# Fitting a nanobody to a phage head morphogenesis domain

The surface covered by this nanobody combined helices, where aromatic side chains lay among charged ones, with a neighboring loop that carried aromatic rings of its own. It belonged to a phage head morphogenesis domain-containing protein. Nothing was measured here: all structures and outcomes were computed predictions.

Target sequence: MLLPAESVPVIGWLRRELRLLIERKAIARQFNAIADEQWRKIVAQIGSQFPGPLTDRDRPNLSALRDEAISFRQVYVEERRKTPDISPEQAERQIACFERDLLKRFGADINAELQVGSGIPSYTWRFGPTCPDEYHEVREGEEFDWEKGFKDGYPGEFPTCDCYGEPLPFDDLGDEPEPEAEMDAEAGTTLNDR

Starting nanobody: QVQLVESGGGLVQAGDSLRVSCAGSGFDFFIFALGWFRQAPGKEREFVASISPVGNTLYADSVRGRFTISRDNAESMMYLQMNSLKPEDTAVYYCAASYSFGLKYYNENFYKYWGQGTQVTVSS

The predicted pose of the binder on its target:
């Protein structure tokens, strides 16, 4: 017995829900892999610097950030697939482009949060070889504070940017001014703007 | 490209309510994190409120409980409902948008796209 065309919407709805679940699991694995890779890179770059080697106990729990990124993907995919003015094929191309950009953006966001959350407040701007932004190129080697930000955002913020915020290595705390880095700025009547 | 246009500013009395709006065009408005900032004469621009793509909100302490941010993705609109207005709320109100999520929504450097602003004046 063939079902009437009217009963197809229930089957179509169930198919869409299963597809979204499978896609959610796949993208969640990619987000987790990016976070793991970024953490390993930070650990390697710090080495024994700062108050000691970073370990997995120092890694902040950023599952809420990952879950928000996954939820953002869900909203975009649902909206694109419901848009009446574009073909299904165009919607899937836009979704693929969006997902690629989201994964890059997540990599930049998670790098910042992993550093701040593990006690690394500052970074060195590393210019990405494919970044098209000439203003980013002049930032190579400049030092920034993660939480103060920078007026053009932070490294890798935009999909076309492959710049990187390299964790700023410390010697033992004896080599830098304590929380009175402002004192060096104050005492450096001539040295505040290095 | 991305364009943001504020509207709904005006002159009101202390204690009044006012709603300002931000219209987005030329893009997928609903995929952005959105924010309201304000700048009083002679002061730095300051954060007012933000709303993430999934609807999570954040408010400056000075407006919490009085202001409500919302978004209507179907209409590509963001709103700021301002109740119990005070003379200290007098400022140009800017809407702003960013691709980012989950980070530093209170930081204006987080937002790439900005409107031109709408003046809100609260007289005593």
């Amino acid at each position: 017995m063939l079902l009437p065309a009217e009963s197809v919407p229930v089957i179509g709805w169930l198919r869409r829900e299963l597809r979204l679940l499978i896609e959610r699991k796949a993208i969640a694995r990619q987000f987790n892999a990016i976070a793991d890779e970024q953490w390993r890179k930070i650990v390697a770059q710090i080495g024994s610097q700062f108050p000691g080697p970073l370990t997995d106990r120092d890694r902040p729990n950023l599952s809420a950030l990952r879950d928000e990124a996954i939820s953002f993907r869900q909203v975009y995919v649902e909206e694109r697939r419901k848009t009446p003015d574009i073909s299904p094929e165009q919607a899937e191309r836009q979704i693929a482009c969006f997902e690629r950009d989201l994964l890059k953006r997540f990599g930049a966001d998670i790098n910042a949060e992993l550093q701040v959350g593990s006690g690394i407040p500052s970074y060195t701007w590393r210019f990405g070889p494919t970044c098209p932004d000439e203003y980013h190129e002049v930032r190579e080697g400049e030092e920034f504070d993660w939480e103060k930000g920078f007026k053009d955002g932070y490294p890798g913020e935009f999909p076309t940017c492959d710049c990187y915020g390299e964790p700023l290595p410390f010697d033992d705390l004896g080599d830098e001014p304590e929380p009175e880095a402002e004192m060096d700025a104050e005492a450096g009547t001539t040295l505040n703007d290095r | 490209q991305v364009q943001l246009v504020e509207s709904g500013g005006g002159l009101v009395q202390a204690g009044d309510s006012l709603r300002v709006s931000c219209a987005g065009s030329g893009f997928d408005f609903f995929i952005f994190a959105l924010g309201w900032f304000r700048q009083a004469p002679g002061k730095e621009r300051e954060f007012v409120a933000s709303i993430s793509p999934v609807g999570n909100t954040l408010y400056a302490d000075s407006v919490r409980g009085r202001f409500t941010i919302s978004r209507d993705n179907a209409e590509s609109m963001m709103y700021l409902q301002m109740n119990s207005l005070k003379p200290e709320d007098t400022a140009v109100y800017y809407c702003a948008a960013s691709y980012s999520f989950g980070l530093k929504y209170y930081n204006e450097n987080f937002y790439k796209y900005w409107g031109q602003g709408t003046q809100v004046t609260v007289s005593s």

Residues are numbered sequentially along each chain, not by an antibody scheme. At the start, the binder's CDR1 and CDR2 loops lay along the target helix bearing Glu68, Phe72 and Tyr76. CDR3 reached across the target's Arg105 to its loop around Phe150. Each candidate was built on, and compared with, the best design so far, called the reference.

## 1. I31T/G102S/N107L

The I31T/G102S/N107L variant was predicted to bind about as well as the starting design, which remained the reference. In CDR1, Thr31 kept the target's Phe72 but lost Tyr76. In CDR3, Ser102 only grazed the target, and Leu107 gave up asparagine's hydrogen bond to the target's Glu147 backbone. The pose shifted without an evident net cost.

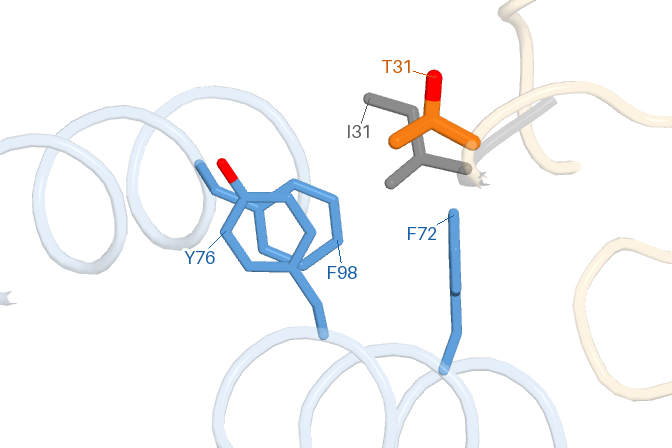
I31T beside target Phe72, Tyr76 and Phe98, with the old side chain gray, the new one orange and target residues blue. Throughout, dashed lines are the polar contacts of just the one model drawn; the text goes by what most predictions agree on, which may be fewer bonds.

## 2. I31Y/P53M/K112M

The I31Y/P53M/K112M variant's predicted affinity increased, making it the reference. In a shifted pose, binder Tyr31 lay against target Phe72 and Phe98 and formed a backbone hydrogen bond with Arg105. Met53 in CDR2 also reached that arginine, while Met112 in CDR3 met target Phe150 and Tyr154, where lysine had made no lasting contact. Together, the new contacts probably outweighed the lost salt bridge between binder Asp28 and target Arg80.

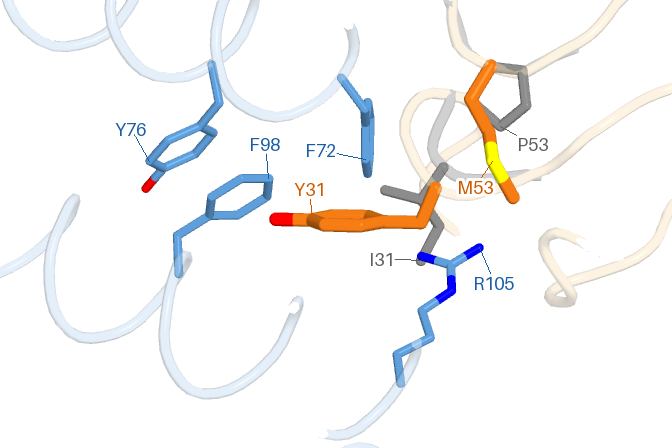
I31Y/P53M near target Phe72, Phe98 and Arg105, with the old binder laid onto the new pose.

## 3. Y31R/Y99D/F101Y

For Y31R/Y99D/F101Y, the computed affinity declined. Binder Arg31 lost target Phe72 and the bond to Arg105. In CDR3, Asp99 kept none of tyrosine's contacts, and Tyr101 lost the backbone bond to target Asp109. The pose moved and restored the salt bridge to target Arg80, apparently too little compensation.

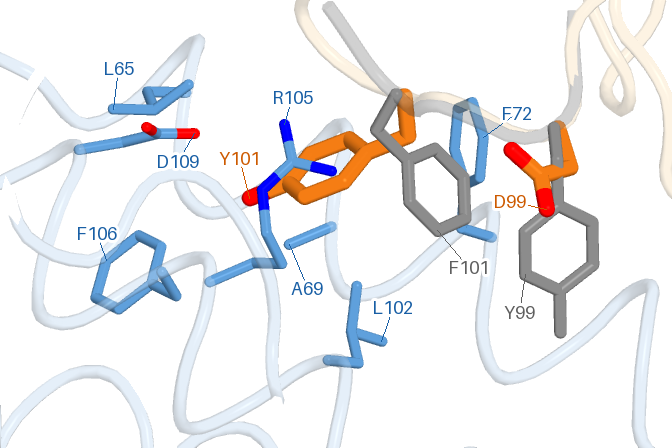
F101Y/Y99D near target Phe72, Arg105 and Asp109, with the old binder laid onto the new pose.

## 4. S100T/F110W

With S100T/F110W, the binder was predicted to outperform the reference, and both CDR3 changes were carried forward. Thr100 added target Asp109 to serine's contacts with Phe150 and Tyr154. Binder Trp110 stayed on target Gly149 and Phe150 and extended to Tyr154. An extra methyl group and a broader ring plausibly filled this aromatic patch better, though neither was tested alone.

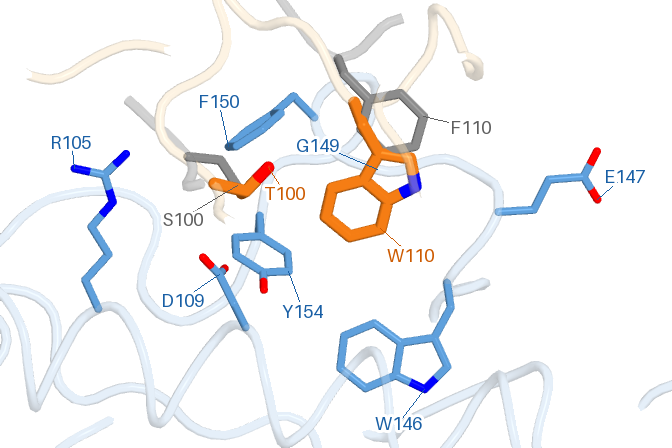
S100T/F110W with target Asp109, Gly149, Phe150 and Tyr154.

## 5. S98D/G102E

In modelled binding, S98D/G102E made the binder far inferior to the reference. Both original CDR3 residues had only brushed the target, and the variant could not be placed reliably. Binder Gly102 had sat near target Glu113, so charge repulsion is one possible cause.

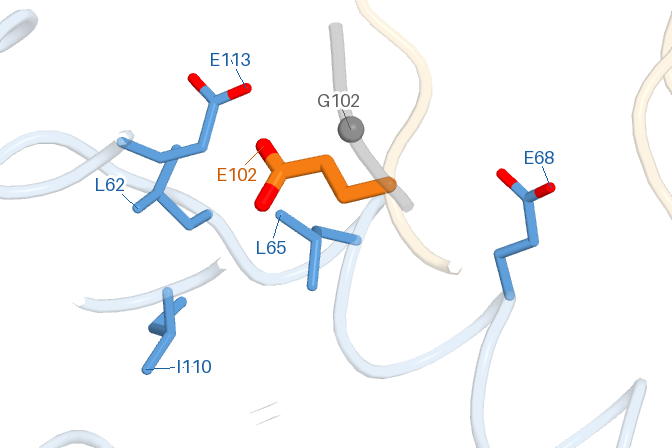
G102E near target Leu65, Glu68 and Glu113, with the variant laid onto the earlier design's pose.

## 6. F30L/V54L/T100Y

The F30L/V54L/T100Y changes seemed to hurt predicted binding badly, leaving no trustworthy pose. In the reference, binder Phe30 covered target Phe72, Val75 and Tyr76, while binder Val54 rested on Ser71 and Phe72 of the same helix. Leucines may have fitted there poorly, or tyrosine may have overfilled the space held by binder Thr100.

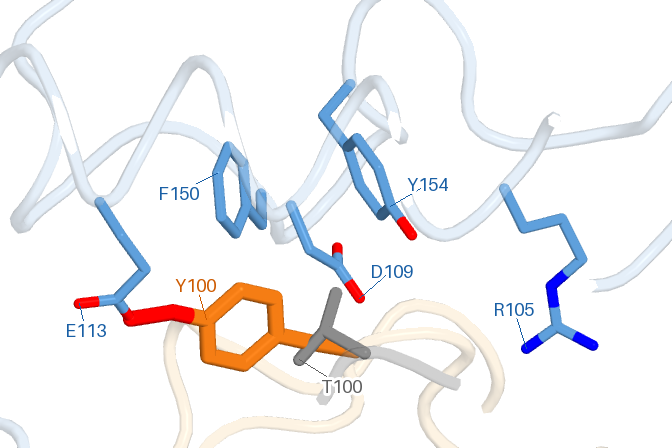
T100Y among target Asp109, Phe150 and Tyr154.

## 7. T100Y/L103E/N109E

The T100Y/L103E/N109E variant was predicted to bind far worse, and its placement was uncertain. Asn109 in CDR3 had hydrogen-bonded to the target's Glu147 backbone and to Lys151. Glutamate cannot donate a side-chain hydrogen bond as asparagine does. Still, the binder's bulky Tyr100, or its Glu103 near target Glu113, could equally have been responsible.

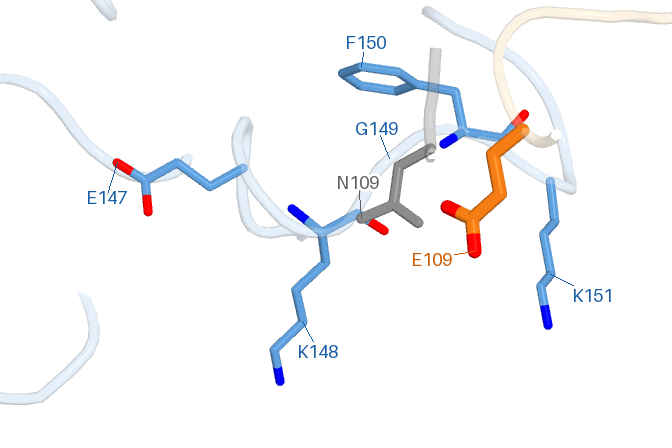
N109E beside target Glu147, Lys148 and Lys151.

## 8. V54Y/L103H/N109Y

The V54Y/L103H/N109Y variant's computed affinity decreased sharply, and no dependable pose emerged. Binder Leu103 had made only glancing contact, but Val54 and Asn109 had sat directly against the target's helix and loop, respectively. Tyrosine may have been too large for either site.

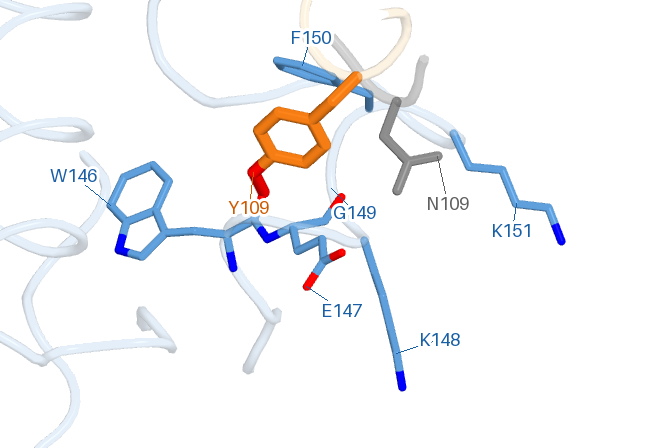
N109Y beside the target stretch from Trp146 to Lys151.

## 9. F30S/Y31W

For F30S/Y31W, predicted affinity fell steeply, with the binding position unresolved. The original CDR1 rings had together covered target Phe72, Val75, Tyr76 and Phe98. Serine offers little to such a hydrophobic patch, and tryptophan may not have fitted where tyrosine did.

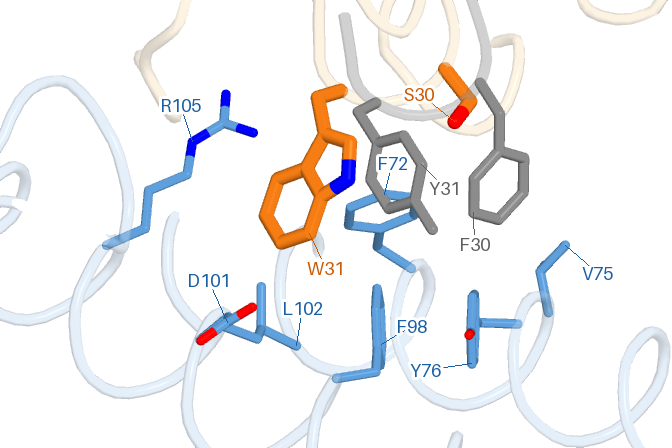
Y31W/F30S with target Phe72, Val75, Tyr76 and Phe98.

## 10. Y31H/Y99I/T100Q

With Y31H/Y99I/T100Q, the binder was predicted to underperform the reference by a wide margin. His31 retained only target Phe98, and binder Gln100 only target Tyr154. Binder Ile99 preserved the backbone bond to target Arg105 but lost tyrosine's packing against Arg105, Glu157 and Pro159. Thinner contact across both loops probably explains the drop.

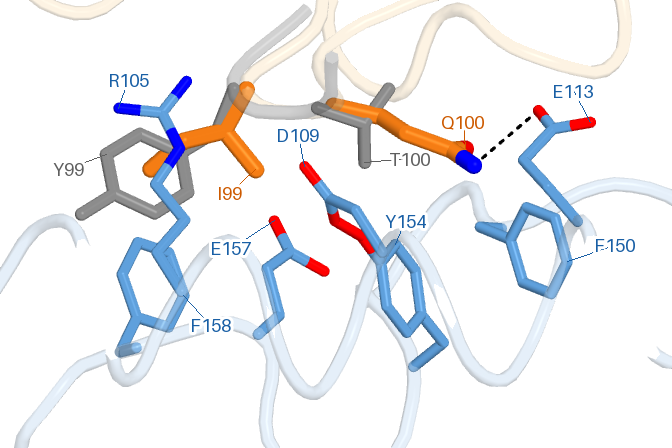
Y99I/T100Q near target Arg105, Asp109, Tyr154 and Glu157.

## 11. Y31D/Y99F/T100L

In expected binding, Y31D/Y99F/T100L left the candidate far behind the reference, without a credible pose. Binder Asp31 put a charge where tyrosine had met target Phe72 and Phe98, a likely penalty. The effects of the lost hydroxyl at binder position 99 and the added bulk at 100 could not be separated from it.

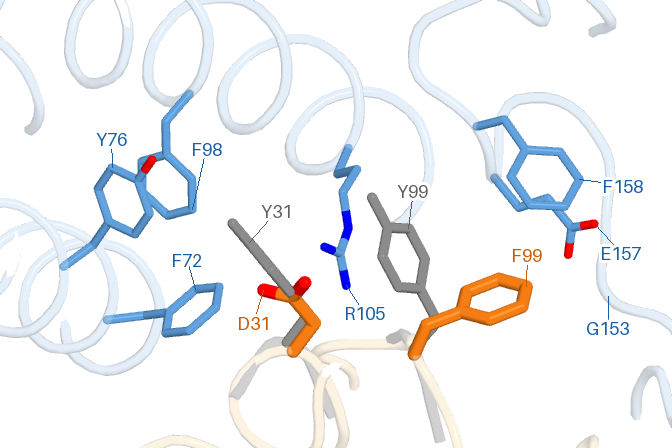
Y99F/Y31D with target Phe72, Phe98, Arg105 and Glu157.

## 12. Y59E/G102W/Y105R

The Y59E/G102W/Y105R changes appeared to hurt modelled binding. Binder Trp102 gained contact with target Asp109, Ala112 and Glu113, but replacing binder Tyr105 removed a hydrogen bond to target Glu68. Position 59 in CDR2 had no stable contact either way. The pose shifted and binder Trp110 left target Phe150, suggesting that new packing came at the expense of old.

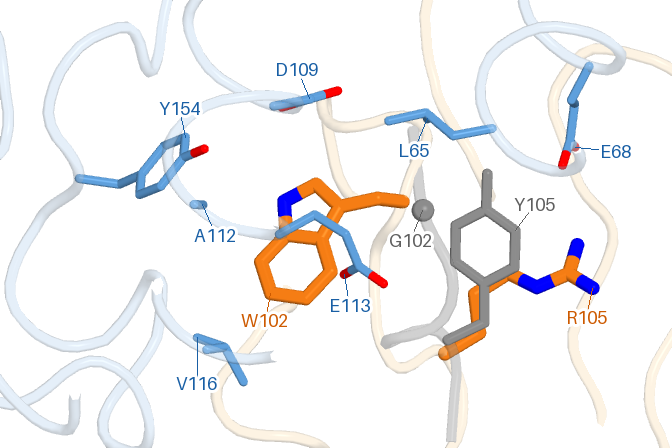
G102W/Y105R near target Glu68, Asp109, Ala112 and Glu113.

## 13. M53F/Y106L/W110I

The M53F/Y106L/W110I variant was predicted to bind much worse and could not be positioned with confidence. Binder Tyr106 had no consistent target contact to lose. Likelier causes were the removal of binder Trp110's ring from target Phe150 and Tyr154, or crowding of target Phe72 by the new Phe53.

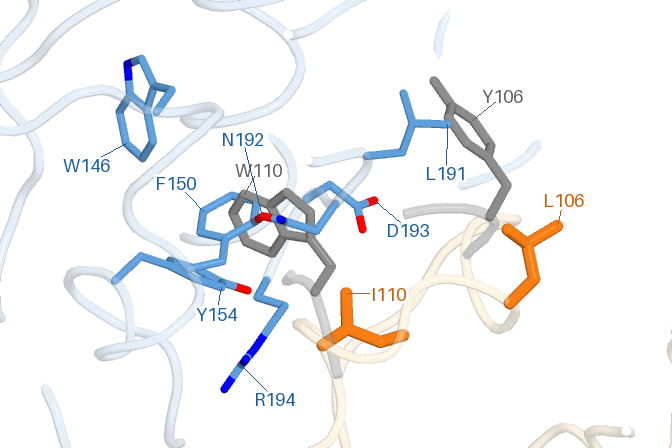
W110I/Y106L with target Trp146, Phe150 and Tyr154.

## 14. M53T/Y59S/G102K

The M53T/Y59S/G102K variant's predicted affinity decreased. Yet binder Lys102 formed a salt bridge with target Glu113 and a hydrogen bond with Tyr154. Binder Thr53 still touched target Phe72, and Ser59 stayed out of the interface. The hydrogen bond from binder Ser52 to target Glu68 disappeared, but the contacts do not clearly explain the result.

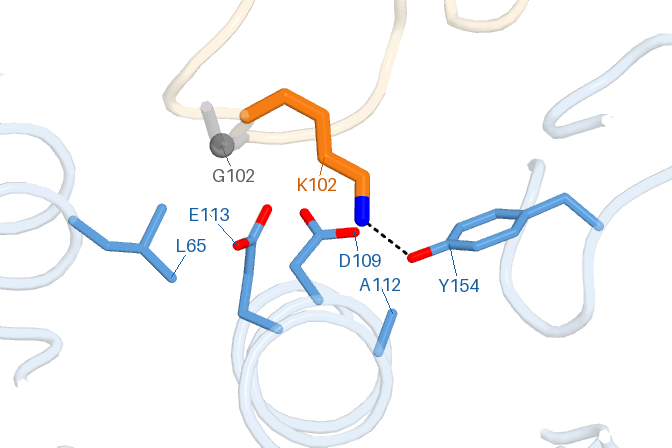
G102K near target Asp109, Glu113 and Tyr154.

## 15. Y31W/Y59L/F101R

For Y31W/Y59L/F101R, computed affinity declined greatly, and the pose was undetermined. Binder Phe101 had nestled among target Leu65, Ala69, Phe72, Leu102 and Arg105, so arginine probably faced both hydrophobic surroundings and a like charge. Binder position 59 had been out of contact, but Trp31, shared with candidate 9, may have contributed.

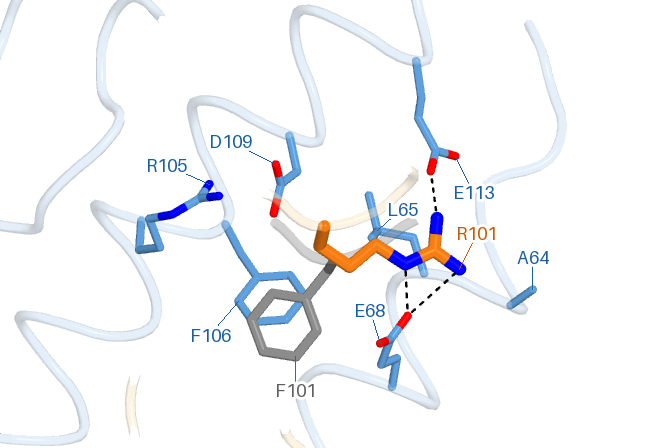
F101R among target Leu65, Arg105, Phe106 and Asp109.

## 16. F30I/Y105L/Y111R

With F30I/Y105L/Y111R, the binder was predicted to fall far short of the reference. Arg111 in CDR3 gained a salt bridge to target Glu157 and hydrogen bonds to the nearby backbone. However, the pose shifted, binder Ile30 lost target Phe72 and Val75, and binder Leu105 could not bond to target Glu68. Binder Asn109 also lost its bond to target Glu147. These losses apparently dominated.

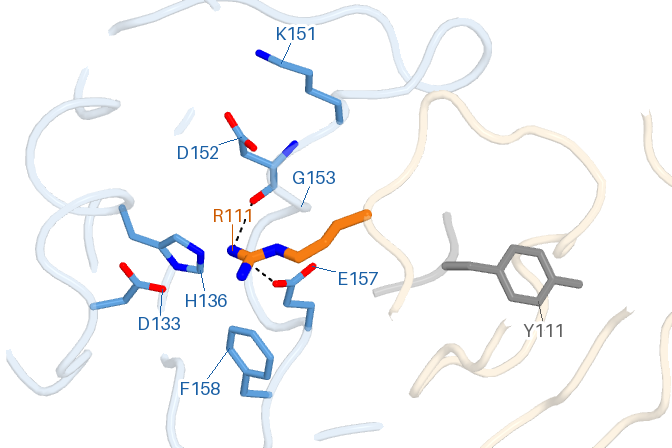
Y111R near target Asp152 and Glu157, with the old binder laid onto the new pose.

## 17. M53V/F101L/Y111W

In predicted binding, M53V/F101L/Y111W made the binder superior to the reference, which it replaced. Val53 kept target Phe72 and added packing and a backbone hydrogen bond with Glu68. Binder Leu101 gave up much of phenylalanine's packing but met target Phe106, while retaining Arg105 and the backbone bond to Asp109.

Binder Trp111 only skimmed target Phe150, although its neighbor Trp110 gained a hydrogen bond to the target's Trp146 backbone. The smaller side chains at 53 and 101 may have let the loops settle better, even as binder Tyr31 and Tyr105 released target Phe72 and Glu68, respectively.

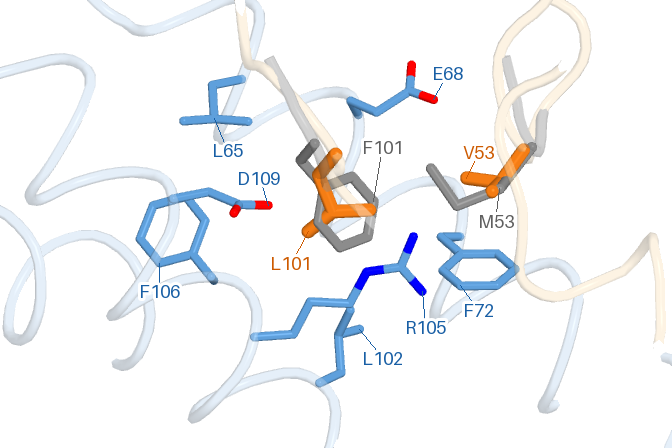
F101L/M53V with target Glu68, Phe72, Arg105, Phe106 and Asp109.

## What this target wants from a binder

Candidate 17 was the best design, with a confidently modelled interface and far better predicted binding than the start. It carried I31Y/P53V/S100T/F101L/F110W/Y111W/K112M.

Final sequence: QVQLVESGGGLVQAGDSLRVSCAGSGFDFFYFALGWFRQAPGKEREFVASISVVGNTLYADSVRGRFTISRDNAESMMYLQMNSLKPEDTAVYYCAASYTLGLKYYNENWWMYWGQGTQVTVSS

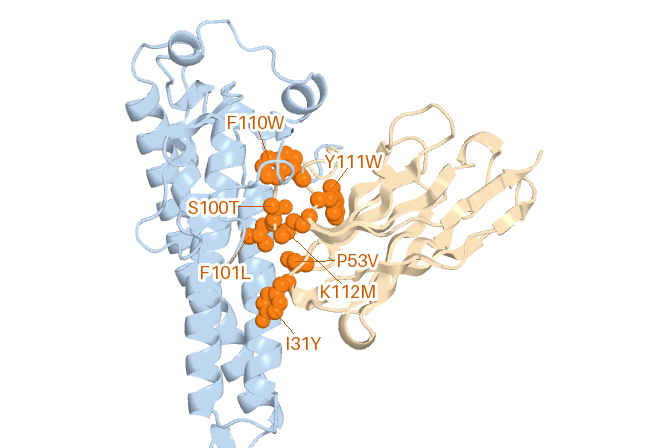
The final complex, with the target pale blue, the binder pale orange and side chains that differ from the start as orange spheres.

On the target's helices, the predictions favored binder Phe30 and Tyr31 over the aromatic patch of Phe72, Tyr76 and Phe98. They favored compact valines at binder positions 53 and 54, flanked by polar Ser52 and Asn56 bonding to target Glu68. Around target Arg105 and Asp109, the preferred CDR3 run was aromatic Tyr99, small Thr100 and hydrophobic Leu101. Around the target's Phe150, binder Asn109 supplied hydrogen bonds, while Trp110 and Met112 supplied nonpolar surface.

Because changes always came in groups, the warnings are tentative. The predictions argued against removing the ring at binder position 30, replacing Tyr31, Tyr99 or Asn109, enlarging Val54 or Thr100, putting a charge at 101, and placing large or charged residues at 102. Overall, they favored fitted hydrophobic packing supported by backbone hydrogen bonds, and no candidate that gained a salt bridge improved on its reference.